The surface that this binder covers on the stress-response A/B barrel domain-containing protein of Bacteroides reticulotermitis is formed mostly by two helical stretches. Alanines, valines and leucines give it a nonpolar character, interspersed with threonines and several acidic side chains. The binder is an 82-residue minibinder that met this surface with its second and third helices. All structures and binding changes here were computed predictions, not laboratory measurements.

Target sequence: MYRHIFNGVVKEGISEETIEARLDALQVLKTLPQAKSVTIGRNLQWYTPQEVLIVIADFKNKSDWEAFVTSAEHTALDEVASEVFDLEKSCGYQIEY

Starting design: GNMTPEEREAYMAEMRAEQEALIEEIERLREAGRFEELRELRTAFMREYARRIEGLSREDREAVARESLPFFVYLYRLLQAQ

The predicted pose of the binder on its target:
């Protein structure tokens, strides 16, 4: 199994309304059949006080991950990502488990 | 980008009209309980979207994505409500 983790660090000055709208738009990724699961959430800041929207997606193989990240849904979210996320501070990781 | 402002506006207007026309058919299928056809319609729509953005400049793809994301969310929520 492979787990993809995206930490989208929200830019300073982004309104609560815009953060919530982006969190809602990210839910579209749950329609992608290539992922075994997709979890999307906002950092609760119980430990790290940072505004981060998090996407966690699981795949049985790398080719499913490639189909997920090249999908129309993911590509559309990527095209507008910098409107909300500070891409220099944001990161994506893939692990095997 | 690779579209003039007038071409971009026409492109966006065409997309809106297609999405609006689809809403009526989507609601008809939902009311009839035809959820498999709704999933097929979403798949076809996303395939056409991928075809449409192929070859567009980054600027034009960004504009198209911004215009289309609300409709993507509408489709997601509609199929989740079943």
């Amino acid at each position: 199994m492979y787990r993809h983790i995206f930490n989208g660090v929200v830019k300073e000055g982004i309104s609560e309304e815009t953060i919530e709208a982006r969190l809602d738009a990210l839910q579209v990724l749950k329609t992608l059949p290539q992922a075994k699961s997709v979890t999307i959430g906002r950092n609760l800041q119980w430990y790290t006080p940072q505004e981060v929207l998090i996407v966690i997606a699981d795949f049985k193989n790398k080719s499913d991950w490639e189909a997920f990240v090249t999908s129309a849904e993911h590509t559309a979210l990527d095209e507008v990502a910098s409107e909300v996320f500070d891409l220099e501070k944001s990161c994506g990781y893939q692990i095997e488990y | 980008g690779n579209m003039t402002p007038e071409e971009r506006e026409a492109y966006m207007a065409e997309m809106r009209a297609e999405q609006e026309a689809l809403i009526e058919e989507i609601e008809r299928l939902r009311e009839a309980g035809r959820f498999e056809e709704l999933r097929e319609l979403r798949t076809a729509f996303m395939r056409e979207y991928a075809r449409r953005i192929e070859g567009l400049s980054r600027e034009d793809r960004e504009a198209v994505a911004r215009e289309s994301l609300p409709f993507f969310v509408y489709l997601y929520r509609l199929l989740q409500a079943q």

Each mutant was built on the running best, which at first was the starting design, and was compared with it.

Mutating binder leucine 69 to serine was predicted to impair binding severely. Leu69, on helix 3, had rested against the target's Leu77, and with serine there the binder could no longer be placed on the target with confidence. Serine is small and polar, so it probably left a nonpolar patch uncovered. Leucine stayed.

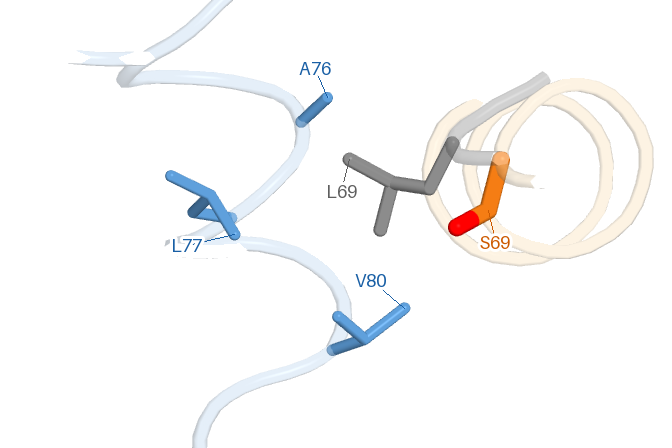
Leucine 69 (gray) to serine (orange), overlaid on the earlier pose, with target Ala76, Leu77 and Val80 in blue. These views use one predicted model apiece and draw its polar contacts as dashes; the discussion ignores those that don't recur across predictions.

Changing binder arginine 42 to leucine brought computed binding down. From helix 2, Arg42 had lain against the target's Thr31, whereas the mutant had no reliable docking position. Leucine is shorter and lacks a polar tip, and may have been a poorer partner for the threonine. The mutation was dropped.

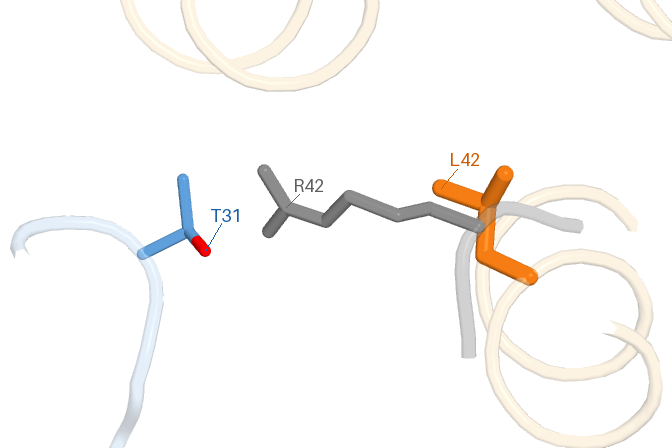
Arginine 42 to leucine, beside target Thr31.

A mutant combining valine 73 to leucine, tyrosine 74 to phenylalanine and tyrosine 76 to alanine, all on binder helix 3, came out far behind in the prediction. Val73 had touched target Ala25, Tyr74 had made no consistent contact, and Tyr76 had spread across target Gln27, Val28, Lys30 and Thr31. The mutant's placement was uncertain. Losing the broad ring of Tyr76 is the likeliest cause, although the three mutations cannot be separated. None was kept.

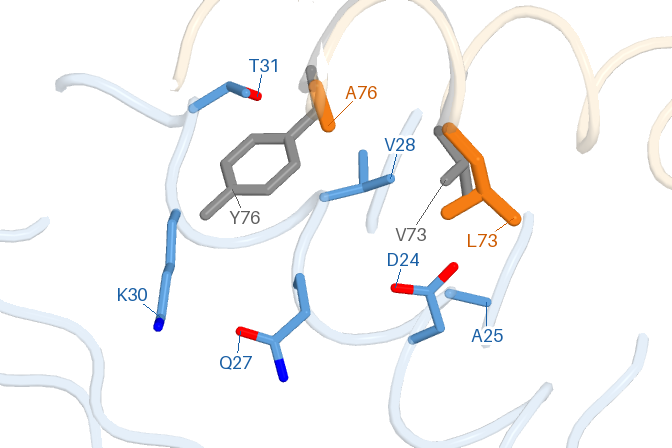
Tyrosine 76 to alanine and valine 73 to leucine, overlaid on the earlier pose, with target Asp24, Ala25, Gln27, Val28, Lys30 and Thr31.

With binder leucine 69 changed to glutamine, the design scored far below the running best. The contact with target Leu77 gave way to a complex too uncertain to interpret. Glutamine is much closer to leucine in size than serine is, so the two results together suggest that this position needs nonpolar character as well as bulk.

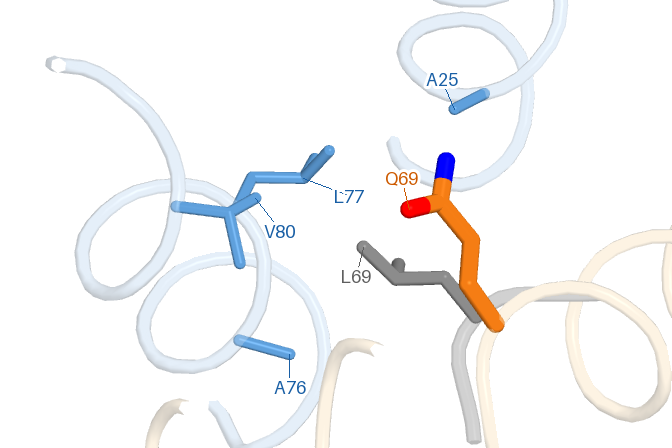
Leucine 69 to glutamine, overlaid on the earlier pose, with target Ala25, Ala76, Leu77 and Val80.

Arginine 66 to glutamine, on binder helix 3, was predicted to be highly damaging. Arg66 had formed a salt bridge, a pairing of opposite charges, with target Glu83, and no dependable binding arrangement emerged for the mutant. Glutamine can form hydrogen bonds but carries no charge, which may have made it a weak substitute. The starting design remained the running best.

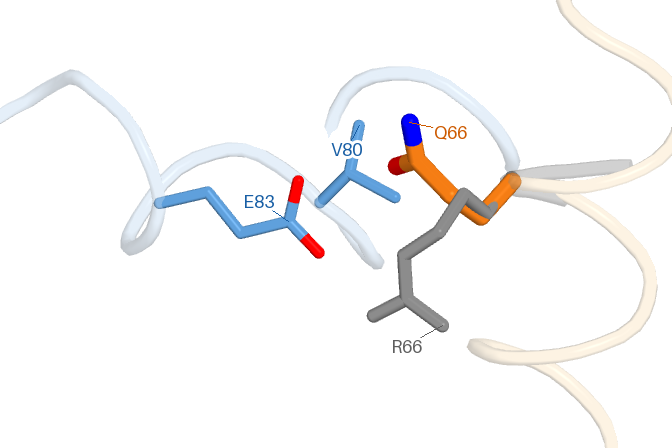
Arginine 66 to glutamine, overlaid on the earlier pose, with target Val80 and Glu83.

When binder glutamate 62 was mutated to arginine, computed binding went up. Glu62, on helix 3, had held a negative charge close to the target's equally negative Glu83. Arg62 instead lay along target Glu79 and donated a hydrogen bond to its backbone. Relief of the repulsion and the new contact could both have contributed. This mutant became the running best.

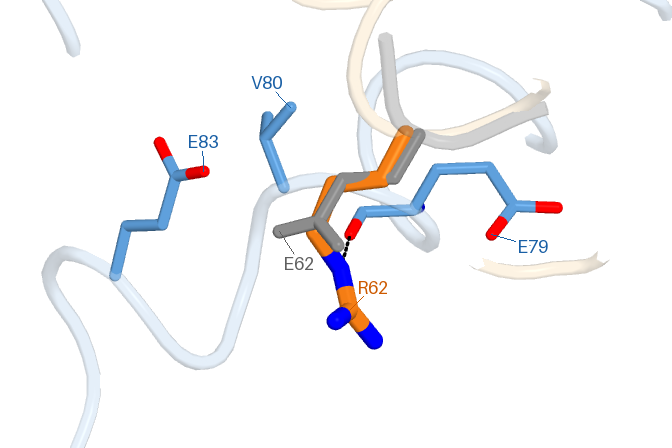
Glutamate 62 to arginine, with target Glu79, Val80 and Glu83.

On that background, binder arginine 66 to leucine came out behind in the prediction. Leu66 leaned on target Val80 and Glu83 but could not keep the salt bridge to the latter. Binder Ala65 also lost touch with target Glu79, and binder Leu69 with target Ala76. The new nonpolar contact apparently did not repay these losses, and the running best was unchanged.

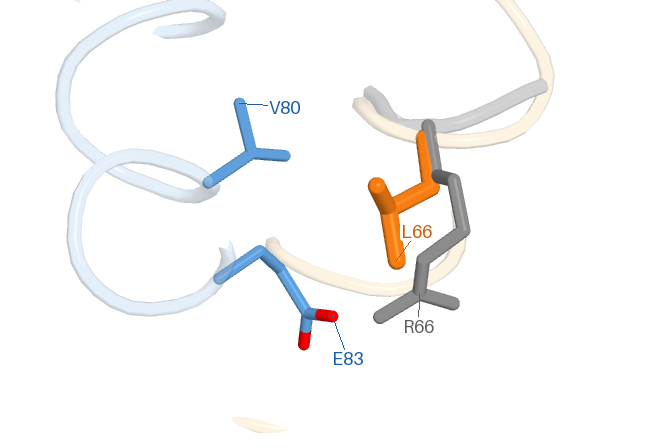
Arginine 66 to leucine, next to target Val80 and Glu83.

Mutating valine 73 to isoleucine on binder helix 3 lowered computed binding. Isoleucine is longer by one carbon, yet both side chains met the same target residues, Asp24 and Ala25, so the contacts do not explain the decline. Valine was retained.

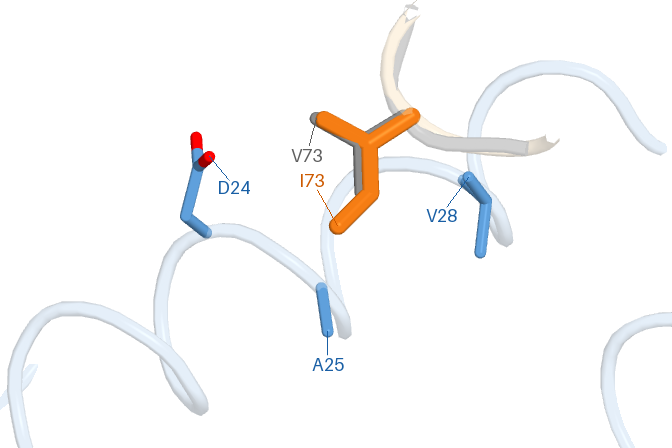
Valine 73 to isoleucine, with target Asp24, Ala25 and Val28.

Methionine 46 to lysine, on binder helix 2, was predicted to be tolerated, leaving the design about level with the running best. Lys46 kept methionine's contacts with target Ala72 and Glu73 and added a salt bridge to Glu73, while binder Phe72 reached target Ala72. However, binder Arg42 no longer rested on target Thr31, nor binder Arg62 on target Glu79. Gains and losses may have cancelled, and the lysine was not carried forward.

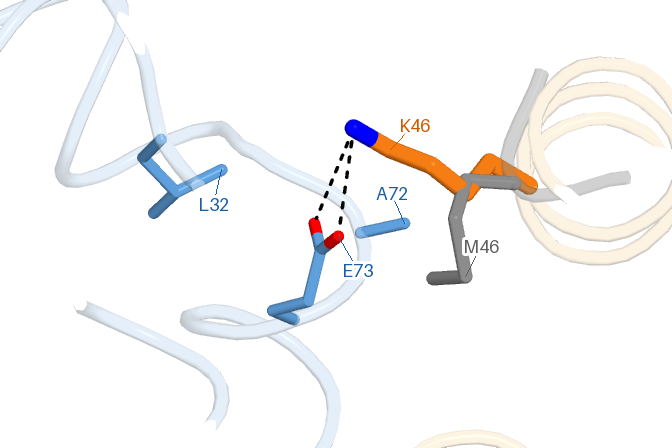
Methionine 46 to lysine, with target Leu32, Ala72 and Glu73.

The mutant with binder alanine 65 changed to valine scored below the running best. Ala65, on helix 3, had sat against target Ala76 and Glu79, whereas Val65 met Ala76 and Val80. Binder Leu69 came away from target Ala76 and Leu77, and binder Arg62 stopped lying against target Glu79. The branched side chain probably acted as a wedge where the helices approach closely, and alanine stayed.

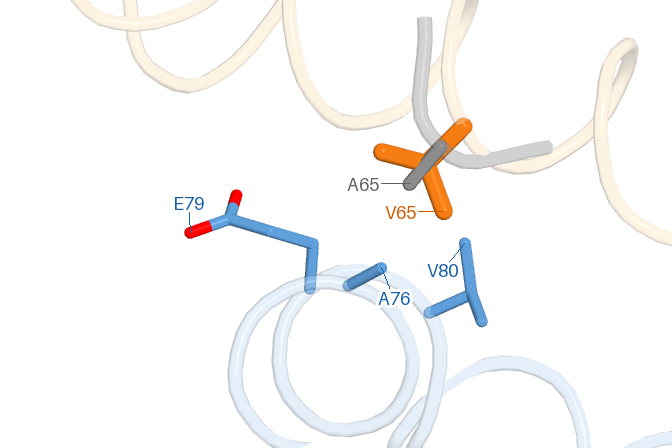
Alanine 65 to valine, with target Ala76, Glu79 and Val80.

Changing tyrosine 49 to methionine on binder helix 2 sent computed binding sharply down. In the running best, Tyr49 had covered target Ala72, but the mutant could not be docked convincingly. A flexible methionine may be unable to reproduce the flat, rigid face that a ring presents to a small alanine.

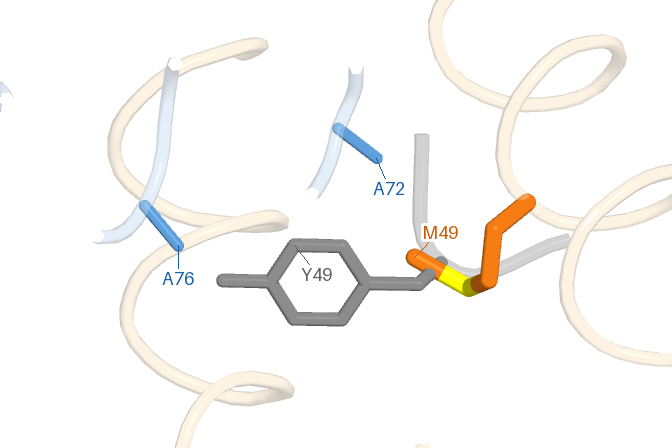
Tyrosine 49 to methionine, with target Ala72 and Ala76.

Binder tyrosine 49 to isoleucine was also predicted to be very damaging. Without the ring over target Ala72, the binder's position was again unresolved. Since neither a flexible nor a branched nonpolar side chain could stand in, tyrosine's size, shape or hydroxyl group seems to have mattered beyond simple hydrophobicity. Tyr49 was kept.

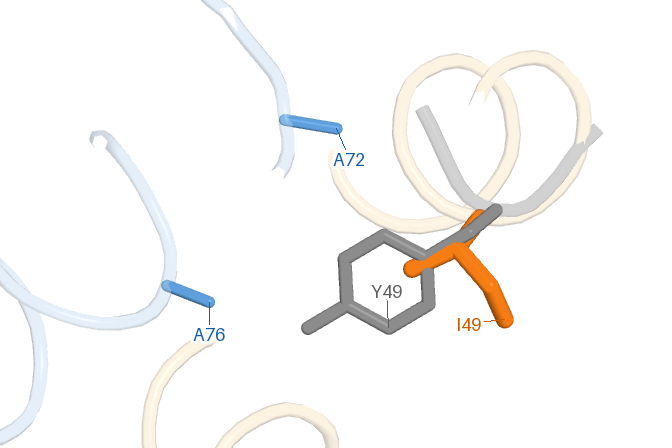
Tyrosine 49 to isoleucine, overlaid on the earlier pose, with target Ala72 and Ala76.

Mutating binder methionine 46 to arginine put the design far ahead in the prediction. Arg46 preserved the contacts with target Ala72 and Glu73, formed a salt bridge to Glu73, and hydrogen-bonded to both the backbone and the side chain of target Thr31. Binder Phe72 gained contact with target Ala72 and Glu73, and binder Val73 with target Val28, although binder Arg62 kept only its hydrogen bond to target Glu79.

Lysine had made the same salt bridge with no net benefit, so charge alone is an unlikely explanation. Arginine's longer side chain ends in a guanidinium group with several hydrogen-bond donors, which probably let it tie into both helical stretches of the target at once. This mutant, carrying Arg46 and Arg62, became the running best.

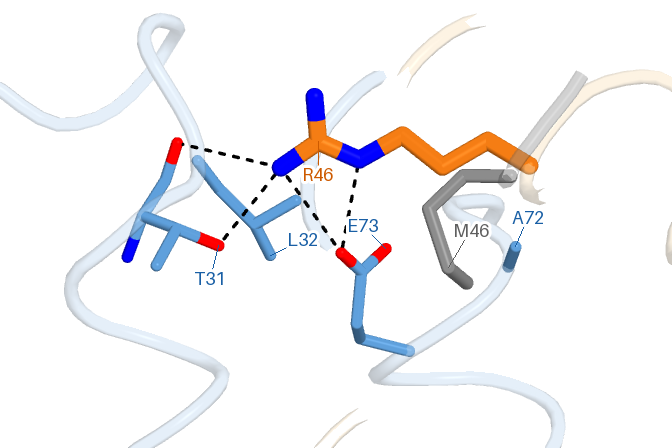
Methionine 46 to arginine, with target Thr31, Leu32, Ala72 and Glu73.

Arginine 62 to glutamate, leucine 69 to proline and tyrosine 76 to valine, made together on binder helix 3, were predicted to impair binding greatly. Arg62 had bonded to the backbone of target Glu79, Leu69 had nestled among target Ala76, Leu77 and Val80, and Tyr76 had covered target Gln27, Val28 and Thr31. The mutant gave no trustworthy complex. Any of the mutations could be responsible: glutamate returns a negative charge to an acidic region, proline disrupts helices, and valine covers much less surface than tyrosine. All were discarded.

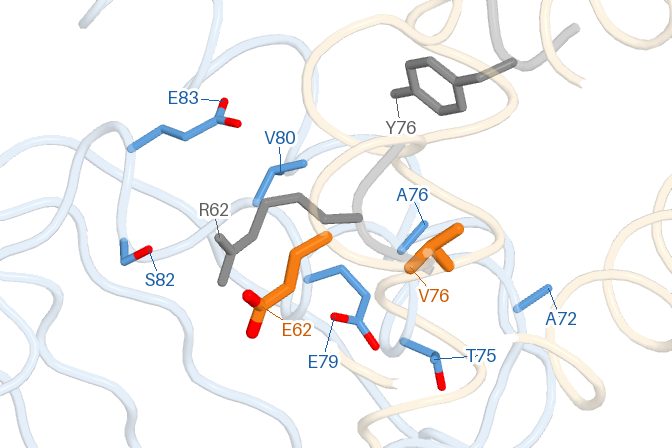
Tyrosine 76 to valine and arginine 62 to glutamate, overlaid on the earlier pose, with target Ala72, Thr75, Ala76, Glu79, Val80, Ser82 and Glu83.

With binder arginine 42 mutated to tyrosine, the design scored far below the running best. Tyr42 only grazed target Thr31, on which arginine had rested. One helical turn away, binder Arg46 lost its hydrogen bond to the Thr31 side chain and its close fit against target Ala72 and Glu73. Binder Arg62 picked up contacts with target Thr75 and Glu79 and a salt bridge to Asp78, but these evidently did not compensate. The rigid ring may have shifted helix 2, and Arg42 stayed.

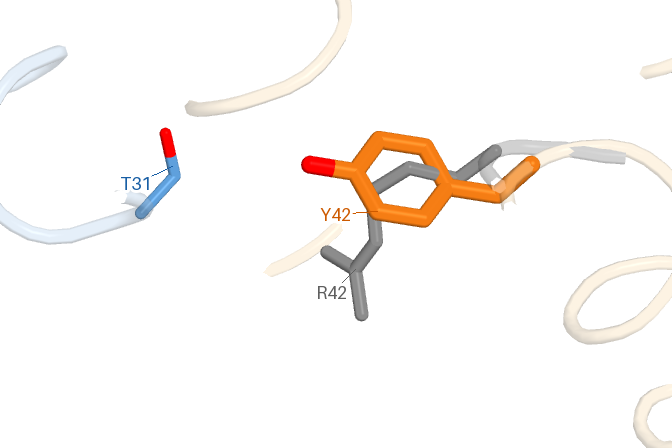
Arginine 42 to tyrosine beside target Thr31, with the earlier binder overlaid on the new pose.

A mutant joining binder arginine 47 to glutamate, alanine 50 to leucine and arginine 66 to leucine was predicted to improve binding. On helix 2, position 47 made no lasting contact with the target before or after, while Leu50 reached target Ala72, which alanine had not. On helix 3, Leu66 traded the salt bridge with target Glu83 for a nonpolar contact with Val80. Leu66 alone had been unfavorable on an earlier background, so its companions or the presence of Arg46 may have changed the balance. No single mutation can be credited, and all three were carried forward.

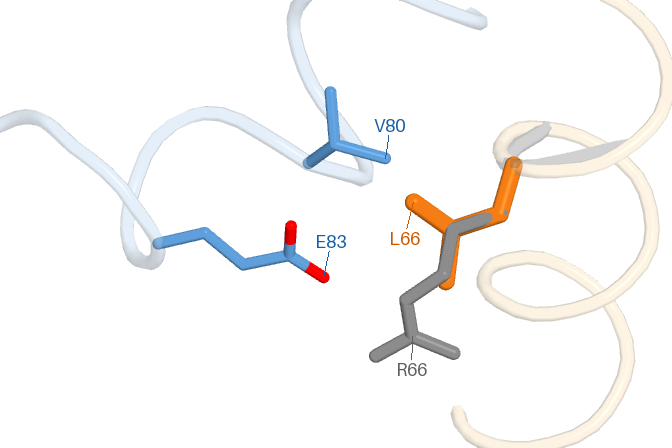
Arginine 66 to leucine in the combined mutant, with target Val80 and Glu83.

That mutant was the best design overall, with a confidently modelled interface and computed binding far above that of the start. It carried methionine 46 to arginine, arginine 47 to glutamate, alanine 50 to leucine, glutamate 62 to arginine and arginine 66 to leucine.

Final design: GNMTPEEREAYMAEMRAEQEALIEEIERLREAGRFEELRELRTAFREEYLRRIEGLSREDRRAVALESLPFFVYLYRLLQAQ

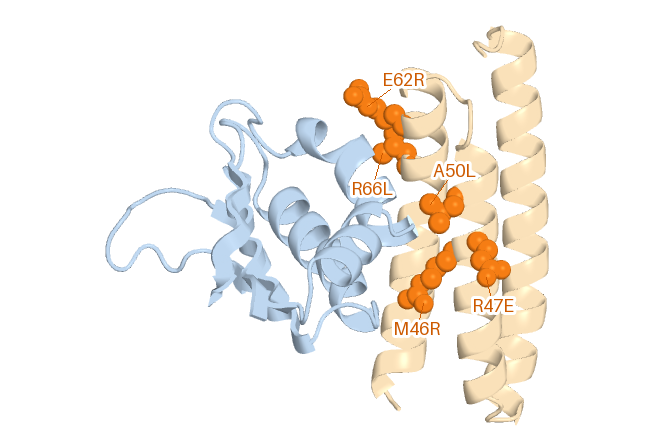
The whole final complex, with the target in pale blue, the binder in pale orange and the side chains that differ from the start as orange spheres.

Against this target, the predictions favor a closely fitted nonpolar center. On the binder, that means leucine at 69 against target Ala76, Leu77 and Val80, a small alanine at 65, valine at 73, and tyrosine at 49 over target Ala72 and Ala76. Binder Leu50, Phe72 and Tyr76 extend this surface, although none was tested alone.

Around that center, the predictions favor arginines. The clearest cases are binder position 46, linking target Thr31 and Glu73, position 62 beside target Glu79, and position 42 on target Thr31. Binder Arg61 and Arg77 paired with target Glu79 and Asp24, respectively, but were never varied. At binder position 66, arginine was preferred in single mutants, and leucine was accepted only in combination. The predictions argue against polar side chains at binder position 69, extra bulk at 65 or 73, loss of the ring at 49, leucine or tyrosine at 42, glutamine at 66, and a negative charge at 62 facing the target's acidic residues.